# Reshaping a nanobody against a HAD-superfamily hydrolase

The target is a HAD-superfamily hydrolase from Halobacteria, and the binder is a 118-residue nanobody. All structures and binding outcomes here are computed predictions rather than measurements.

Target sequence: MTELDAVVFDLDSTLCVSTQDDEAIHRAIFERTGIPAFFEPADLHAIDWSALPEAGSERAHYENMYRAVAREVGADPDHAPALAEATVEVMDPAAVAFREGAADALAYARDRYDLALLTNGSEDSQLPKVERLGVADCFETAVCCGPGTGIESKPHPEPFERALDALGTAPERTAYVGDRHDGDVVGAHAAGMRSVWVPTGVPGRDHPEDPDPAPTHRLDGMNELVDIL

Starting nanobody: EVQLVESGGGLVQPGGSLRLSCAASGYTYSIDDMGWYRQAPGKGREFVAAITREGGTDYADSVKGRFTISRDNSKNTVYLQMNSLRAEDTAVYYCAADTYGNSDFDYWGQGTQVTVSS

Predicted complex (target, then binder):
Amino acid sequence: MTELDAVVFDLDSTLCVSTQDDEAIHRAIFERTGIPAFFEPADLHAIDWSALPEAGSERAHYENMYRAVAREVGADPDHAPALAEATVEVMDPAAVAFREGAADALAYARDRYDLALLTNGSEDSQLPKVERLGVADCFETAVCCGPGTGIESKPHPEPFERALDALGTAPERTAYVGDRHDGDVVGAHAAGMRSVWVPTGVPGRDHPEDPDPAPTHRLDGMNELVDIL
Amino acid sequence: EVQLVESGGGLVQPGGSLRLSCAASGYTYSIDDMGWYRQAPGKGREFVAAITREGGTDYADSVKGRFTISRDNSKNTVYLQMNSLRAEDTAVYYCAADTYGNSDFDYWGQGTQVTVSS
Repeated sequence: MTELDAVVFDLDSTLCVSTQDDEAIHRAIFERTGIPAFFEPADLHAIDWSALPEAGSERAHYENMYRAVAREVGADPDHAPALAEATVEVMDPAAVAFREGAADALAYARDRYDLALLTNGSEDSQLPKVERLGVADCFETAVCCGPGTGIESKPHPEPFERALDALGTAPERTAYVGDRHDGDVVGAHAAGMRSVWVPTGVPGRDHPEDPDPAPTHRLDGMNELVDIL
Repeated sequence: EVQLVESGGGLVQPGGSLRLSCAASGYTYSIDDMGWYRQAPGKGREFVAAITREGGTDYADSVKGRFTISRDNSKNTVYLQMNSLRAEDTAVYYCAADTYGNSDFDYWGQGTQVTVSS
């Protein structure tokens, strides 16, 4: 058994999952406005999104969207302002909950290791999720990487190196926990870290049957993390 | 659910240019990052370029100086201007996006073929 000094966690689909989906959003908007639903979520894909008027705000964008879909299905476009306002109020980028088993796994790791977060996405998008989960104080550092951050996206080695530098730990004594093979396992492997792969089981995700490189550990759920740490 | 539809692929001579487009549709306005990947015959999918909502860009070394990514946030549309095309740029080009509440590229288009042939 190799001793570990630190654990680096991915955020999305590893520690947390979104609590909003298109059906929930659609329902909430029409419930909030009291307007009888006049289209299905799938109808949004029938409009020409590239032809929408320019919008100076999120609300204006949604208003344009609702006018277009109303015209597409032969409904009254005058509902669009109310629907757009409701949409802005319903949408919550930090509407996340812990992935099953993640809260207990994180609490276990916090008591035993130095922790870091490494996540694709800007601080503006990712840190509100961390605050919503109430876990900001668990991590020595949070590395947010990708376009516009000044830090390359996973699986590029840069974000992994930054996490290791902030932790002050050797790669071979650091585990990286993530749900994706292509970003998390590939990146952790290239950085010389131990990779703990916890795929979500969601169809269409990068979940190769025969992963190459092979993760150090493959788990069926976050609850199993304590068995290998 | 976000859907991504690419367009603008085709056959072009070496040294030529193409412009790819990709529009996102669905409830999600907060398309944060958008990008382009490509897959050549017999190779894995590789990163080409990405752009943030604020306009920050990244490029693969192999395309820097030849390709330009841009976006129109009012239409949730990303573009890839490809200049000085080479035979090794031949691939299927895929649009990718991350969405409101997700920070990894979770949504992918069906792809558009680019063929650079003399």

Numbering runs sequentially along each chain, with no antibody scheme. In the binder's first loop, CDR1, Tyr27 lies against target helix residues including Ile25, His26 and Leu44. CDR2 rests on the target's Pro147. In CDR3, Tyr100 meets the target's Met91 and Pro93, while Asp106 forms salt bridges with its Arg180 and Arg205.

Each mutant is made from, and compared with, the parent, meaning the best design so far. All changes are in the binder.

## 1. Ser30Phe, Asp58Glu and Tyr100Ile

What Ser30Phe, Asp58Glu and Tyr100Ile produce is tighter predicted binding. Phe30 reaches the target's Met91, where serine had no lasting contact. The longer Glu58 hydrogen bonds to target Ser153, and Ile100 keeps the tyrosine's partners. The added packing and hydrogen bonding may both help. This mutant becomes the parent.

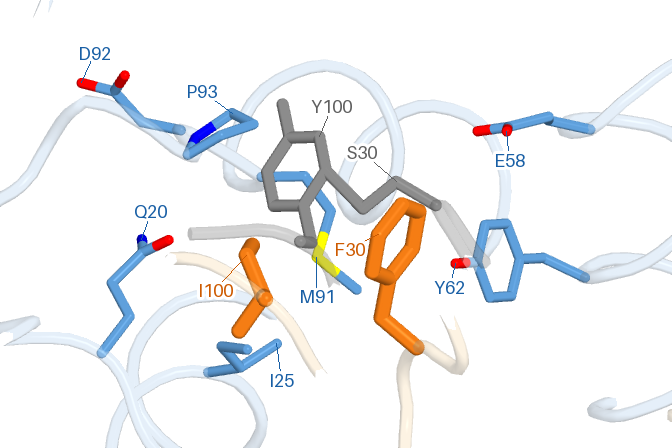
Tyr100Ile and Ser30Phe, with old side chains gray, new ones orange, and target residues including Met91 and Pro93 blue. In every panel, a dashed line is a polar contact in that particular model; the text goes by what most predictions agree on, which may be fewer bonds.

## 2. Ile100Ala and Asn102Ser

Introducing Ile100Ala and Asn102Ser is predicted to lower binding sharply. Alanine still touches the target's Pro93 but loses Met91, while position 102 stays peripheral. Lost hydrophobic contact is a plausible cause, along with salt bridges broken elsewhere. The parent stays.

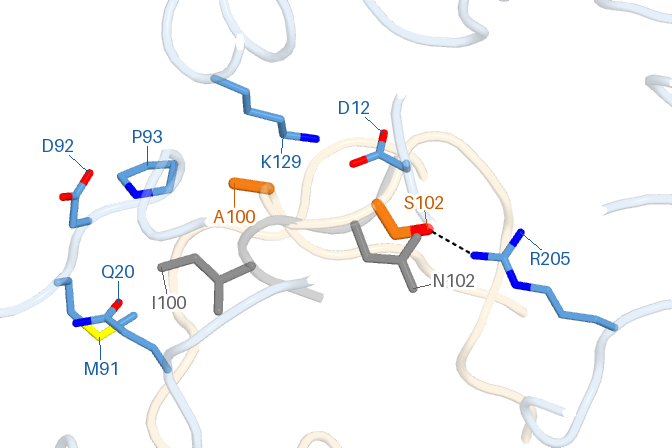
Ile100Ala and Asn102Ser near target Asp12, Met91, Pro93 and Lys129.

## 3. Gly26Ile and Arg53Tyr

For Gly26Ile with Arg53Tyr, the computed effect on binding is strongly unfavorable. The mutant has no reliable placement, so its contacts cannot be read. Tyrosine cannot keep Arg53's salt bridge to target Glu58, and isoleucine may crowd the loop.

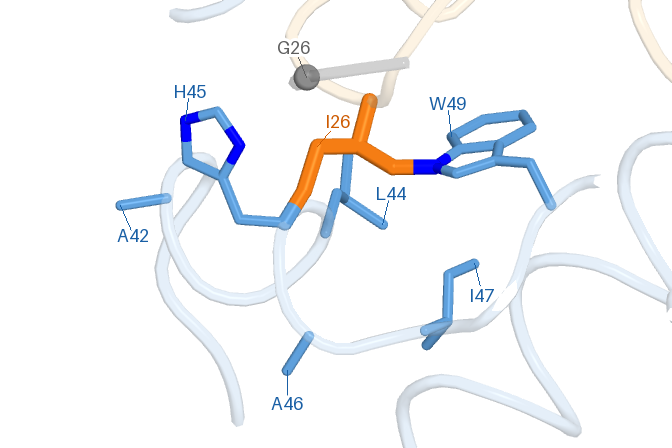
Gly26Ile near target Leu44, His45 and Trp49.

## 4. Ala50Met and Asn102Asp

Compared with the parent, Ala50Met and Asn102Asp give much looser modelled binding. Met50 rests on the target's Pro147 as alanine did. Asp102 brings negative charge beside target Asp12, suggesting repulsion, and the binder's Asp106 loses its salt bridges.

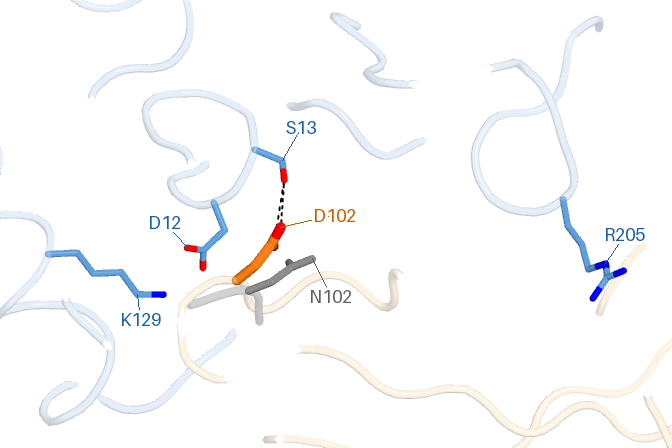
Asn102Asp near target Asp12, Lys129 and Arg205.

## 5. Tyr27Arg, Gly101Leu and Asp106Val

Tyr27Arg, Gly101Leu and Asp106Val produce far weaker predicted binding, with no dependable pose. In the parent, Tyr27 lies against target Pro41 and Leu44, Gly101's backbone hydrogen bonds to target Lys129, and Asp106 pairs with target arginines. Disturbing any of these could be responsible.

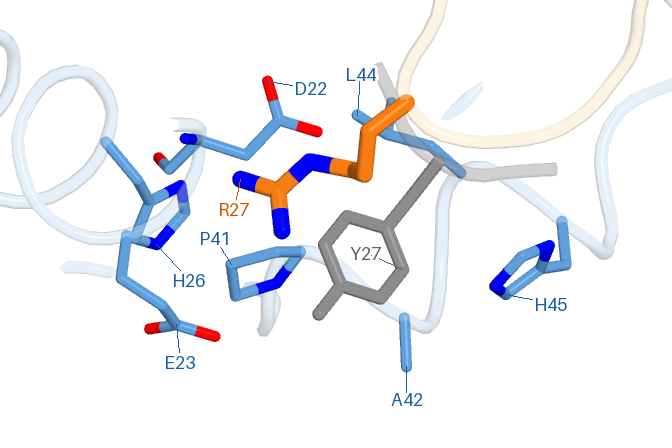
Tyr27Arg, overlaid on the parent's pose, near target Asp22, Pro41 and Leu44.

## 6. Tyr27Ser, Ala50Leu and Phe105Tyr

Introducing Tyr27Ser, Ala50Leu and Phe105Tyr is expected to lower binding greatly. Ser27 hydrogen bonds to target Asp22 but gives up the ring's packing, probably a poor trade. Leu50 stays on target Pro147, while position 105 loses its backbone hydrogen bond to target Arg180.

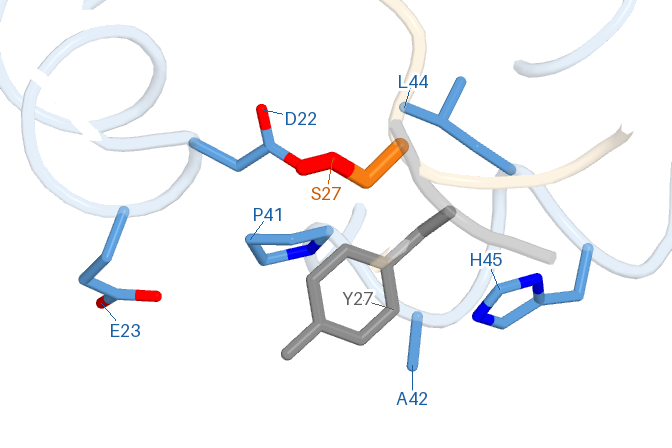
Tyr27Ser near target Asp22, Pro41 and Leu44.

## 7. Tyr29Val and Tyr59Asp

For Tyr29Val with Tyr59Asp, the predicted effect on binding is favorable. Tyr29 lay against the target's Asp22, Ile25 and His26, among others, whereas the compact valine sits on its Tyr62, Thr87 and Met91. The binder's Tyr27 and Phe30 now both reach target Ile25, so a smaller residue may let its neighbors settle better. Asp59 makes no lasting contact, though its contribution is not isolated. Both changes carry forward.

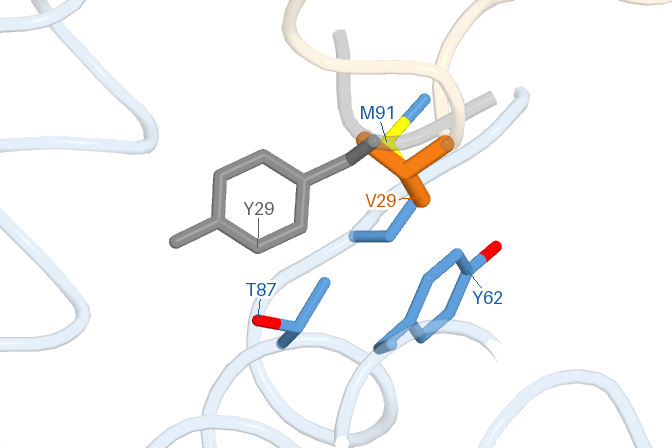
Tyr29Val, with the old binder overlaid on the new pose, near target Tyr62, Thr87 and Met91.

## 8. Val29Phe, Phe30Gly and Ile100Phe

Against the parent, Val29Phe, Phe30Gly and Ile100Phe give looser predicted binding. Gly30 vacates the target patch around Gln20, Asp21 and Ile25, and Phe100 moves in, leaving target Pro93. Phe29 gains target Ile25 while the binder's Tyr27 loses it. Rearranging the rings seems to cover similar ground less well.

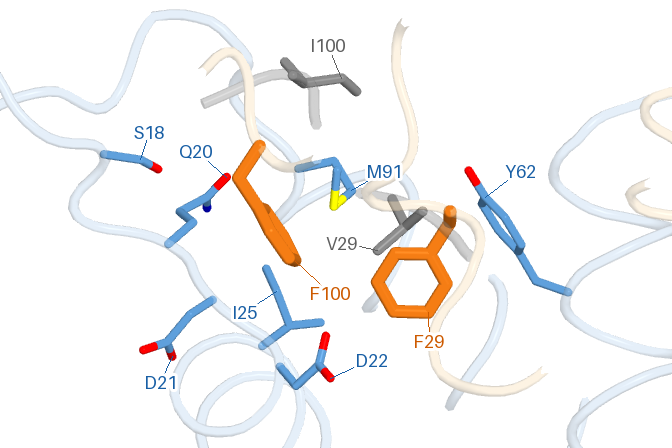
Ile100Phe and Val29Phe near target Gln20, Ile25, Tyr62 and Met91.

## 9. Tyr27Asp, Ala50Met and Gly56Ser

What Tyr27Asp, Ala50Met and Gly56Ser produce is much weaker computed binding, and no trustworthy pose emerges. The parent's Tyr27 nestles among the target's Ile25, Phe39, Leu44 and Tyr66. A short, charged aspartate probably suits that largely nonpolar site badly, although the other changes may contribute.

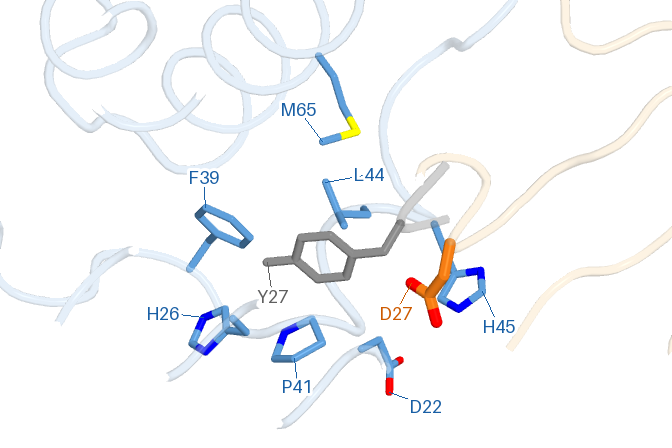
Tyr27Asp near target His26, Phe39, Pro41 and Leu44.

## 10. Phe30Met and Thr57Asp

Introducing Phe30Met and Thr57Asp is predicted to leave binding about the same. Methionine keeps the target's Asp21, Asp22 and Ile25 but loses its Gln20 and Met91, and position 57 only grazes the surface either way. Another sizeable hydrophobic residue apparently can serve at 30. The parent is retained.

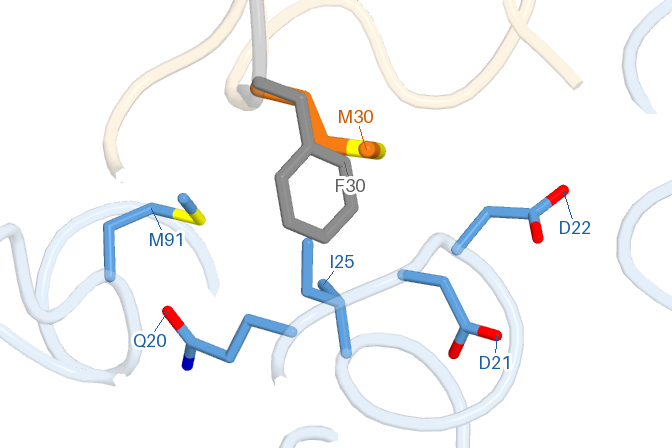
Phe30Met near target Asp21, Asp22, Ile25 and Met91.

## 11. Gly26Trp and Asp104Arg

For Gly26Trp with Asp104Arg, the modelled effect on binding is strongly unfavorable, and the placement is uncertain. Asp104 sits near the target's Asp10 and Asp179, which might welcome a positive charge, but it also touches target Arg180, which could repel one. Tryptophan may simply be too large for position 26.

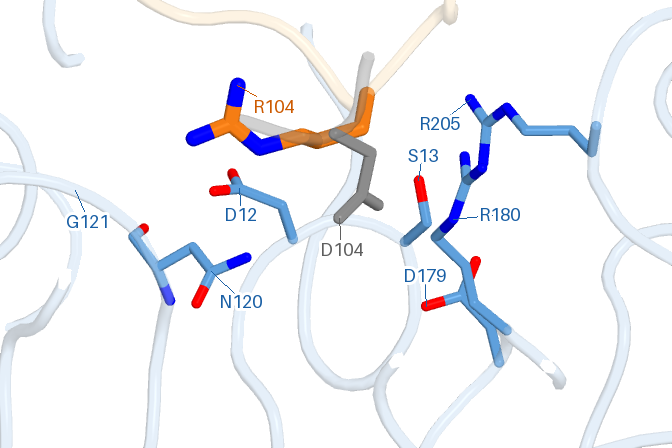
Asp104Arg, overlaid on the parent's pose, near target Asp179, Arg180 and Arg205.

## 12. Asp33Asn and Thr52Asp

Compared with the parent, Asp33Asn and Thr52Asp give tighter predicted binding. Asn33 settles against the target's Pro147, which aspartate only brushed, and Asp52 keeps threonine's contact there. The binder's Ser74 also gains a hydrogen bond to the backbone of target Ala55. These small shifts do not clearly explain the gain. This mutant becomes the parent.

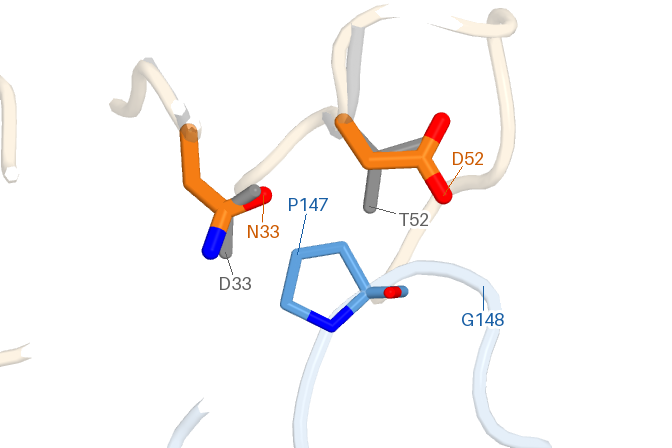
Thr52Asp and Asp33Asn near target Pro147 and Gly148.

## 13. Gly26Asp and Tyr27Trp

Gly26Asp and Tyr27Trp produce far weaker modelled binding. Tryptophan keeps most of tyrosine's packing but hydrogen bonds to the target's Tyr66 instead of its His26. Asp26 lands near the like-charged target Asp22. Repulsion, extra bulk or both may unsettle CDR1, where Thr28 and Val29 also lose contacts.

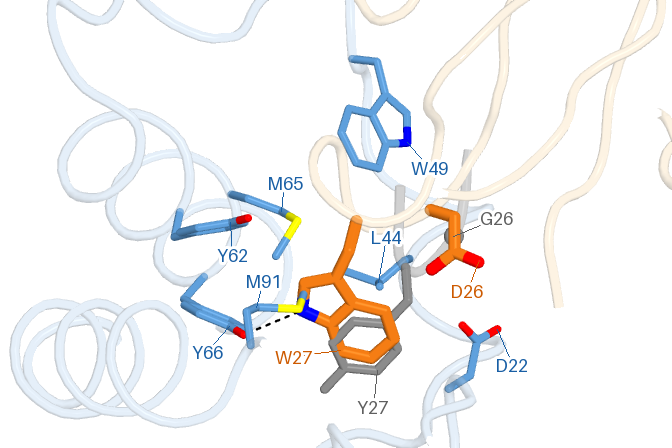
Tyr27Trp and Gly26Asp near target Asp22, Leu44, Trp49 and Tyr66.

## 14. Gly26Ala and Phe30Tyr

Introducing Gly26Ala and Phe30Tyr is expected to lower binding. Ala26 makes little contact, and Tyr30 keeps only target Met91 from phenylalanine's broad patch. The added hydroxyl may fit poorly, or the loop may need glycine's flexibility.

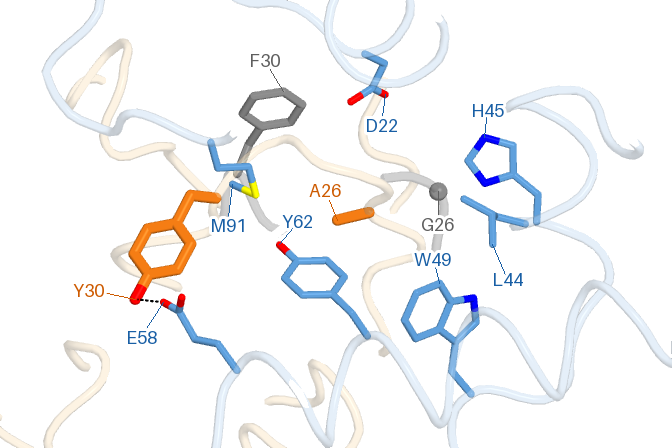
Phe30Tyr and Gly26Ala near target Asp22, Trp49 and Met91.

## 15. Thr57Asn and Ser103Tyr

For Thr57Asn with Ser103Tyr, the predicted effect on binding is strongly unfavorable. Ser103 hydrogen bonds to target Asp12, while tyrosine gives that up and reaches the target's Gly121 and Pro147. The binder's Asn33 loses its hold on that proline, suggesting the ring shifts the fit. Asn57 has no lasting contact.

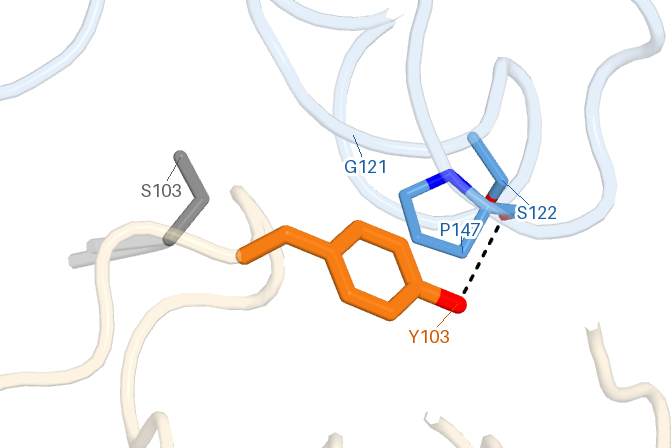
Ser103Tyr, with the old binder overlaid on the new pose, near target Gly121 and Pro147.

## 16. Asp104Glu and Asp106Ala

Relative to the parent, Asp104Glu and Asp106Ala give looser computed binding. Glu104 takes over the salt bridge to target Arg180 that Ala106 cannot make. However, it stays near the target's Asp10 and Asp179 and now approaches its Asp184 too, so the bridge may come with extra repulsion.

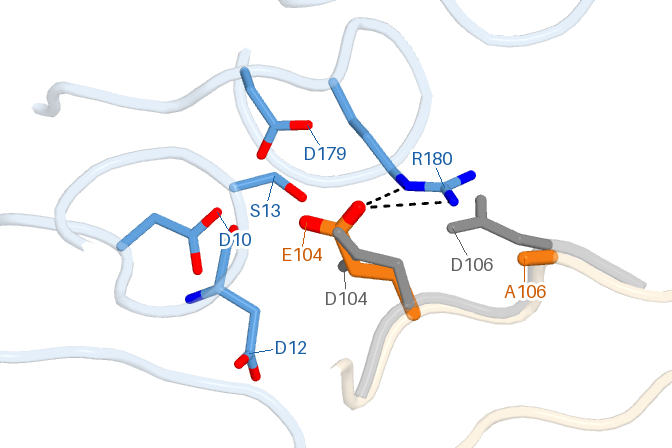
Asp104Glu and Asp106Ala near target Asp10, Asp179 and Arg180.

## 17. Ile51Glu, Gly56Ile and Ile100Leu

What Ile51Glu, Gly56Ile and Ile100Leu produce is much weaker predicted binding. Ile56 gains packing on the target's Pro147 and Gly148, but Leu100 loses target Met91 and the backbone hydrogen bond to target Lys129. Glu51 finds no steady partner, and its charge may disturb the nanobody's own packing. The parent stays.

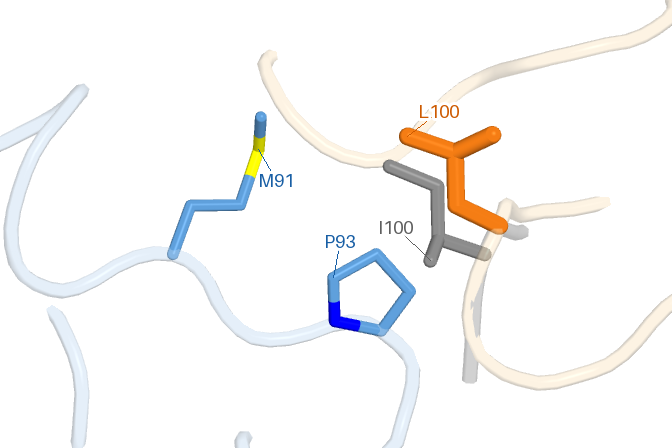
Ile100Leu near target Met91 and Pro93.

## What this target wants from a binder

The best design is mutant 12, predicted to bind far better than the start. It carries Tyr29Val, Ser30Phe, Asp33Asn, Thr52Asp, Asp58Glu, Tyr59Asp and Tyr100Ile.

Final nanobody: EVQLVESGGGLVQPGGSLRLSCAASGYTVFIDNMGWYRQAPGKGREFVAAIDREGGTEDADSVKGRFTISRDNSKNTVYLQMNSLRAEDTAVYYCAADTIGNSDFDYWGQGTQVTVSS

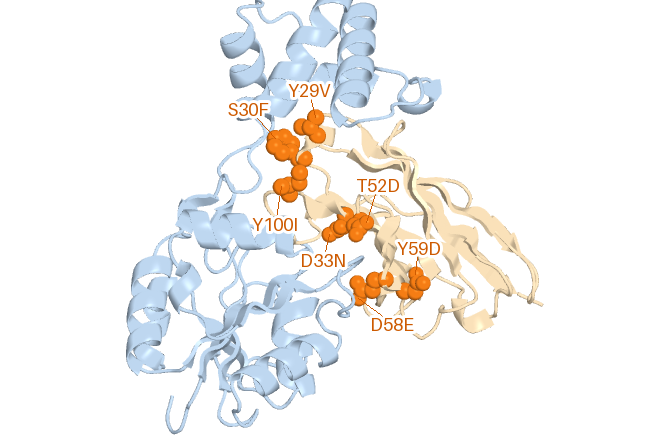
The final complex, with the target pale blue, the binder pale orange and side chains that differ from the start as orange spheres.

Because changes always came in groups, preferences at single positions are inferences. In CDR1, the predictions favor Tyr27 against the target's helices, a compact Val29, and a sizeable hydrophobic residue, phenylalanine or methionine, at 30. They favor Asn33, Ala50 and Asp52 around the target's Pro147, with the binder's Glu58 reaching target Ser153 and its Arg53 keeping a salt bridge. In CDR3, they favor Ile100 spanning target Met91 and Pro93, a small polar Ser103 at target Asp12, and an acidic Asp106 at target Arg180.

Every mutant that replaces the binder's Gly26, Tyr27 or Ala50 is predicted to bind less well. The predictions also favor avoiding bulk at 103, and keeping new negative charge away from the target's Asp12 and Asp22.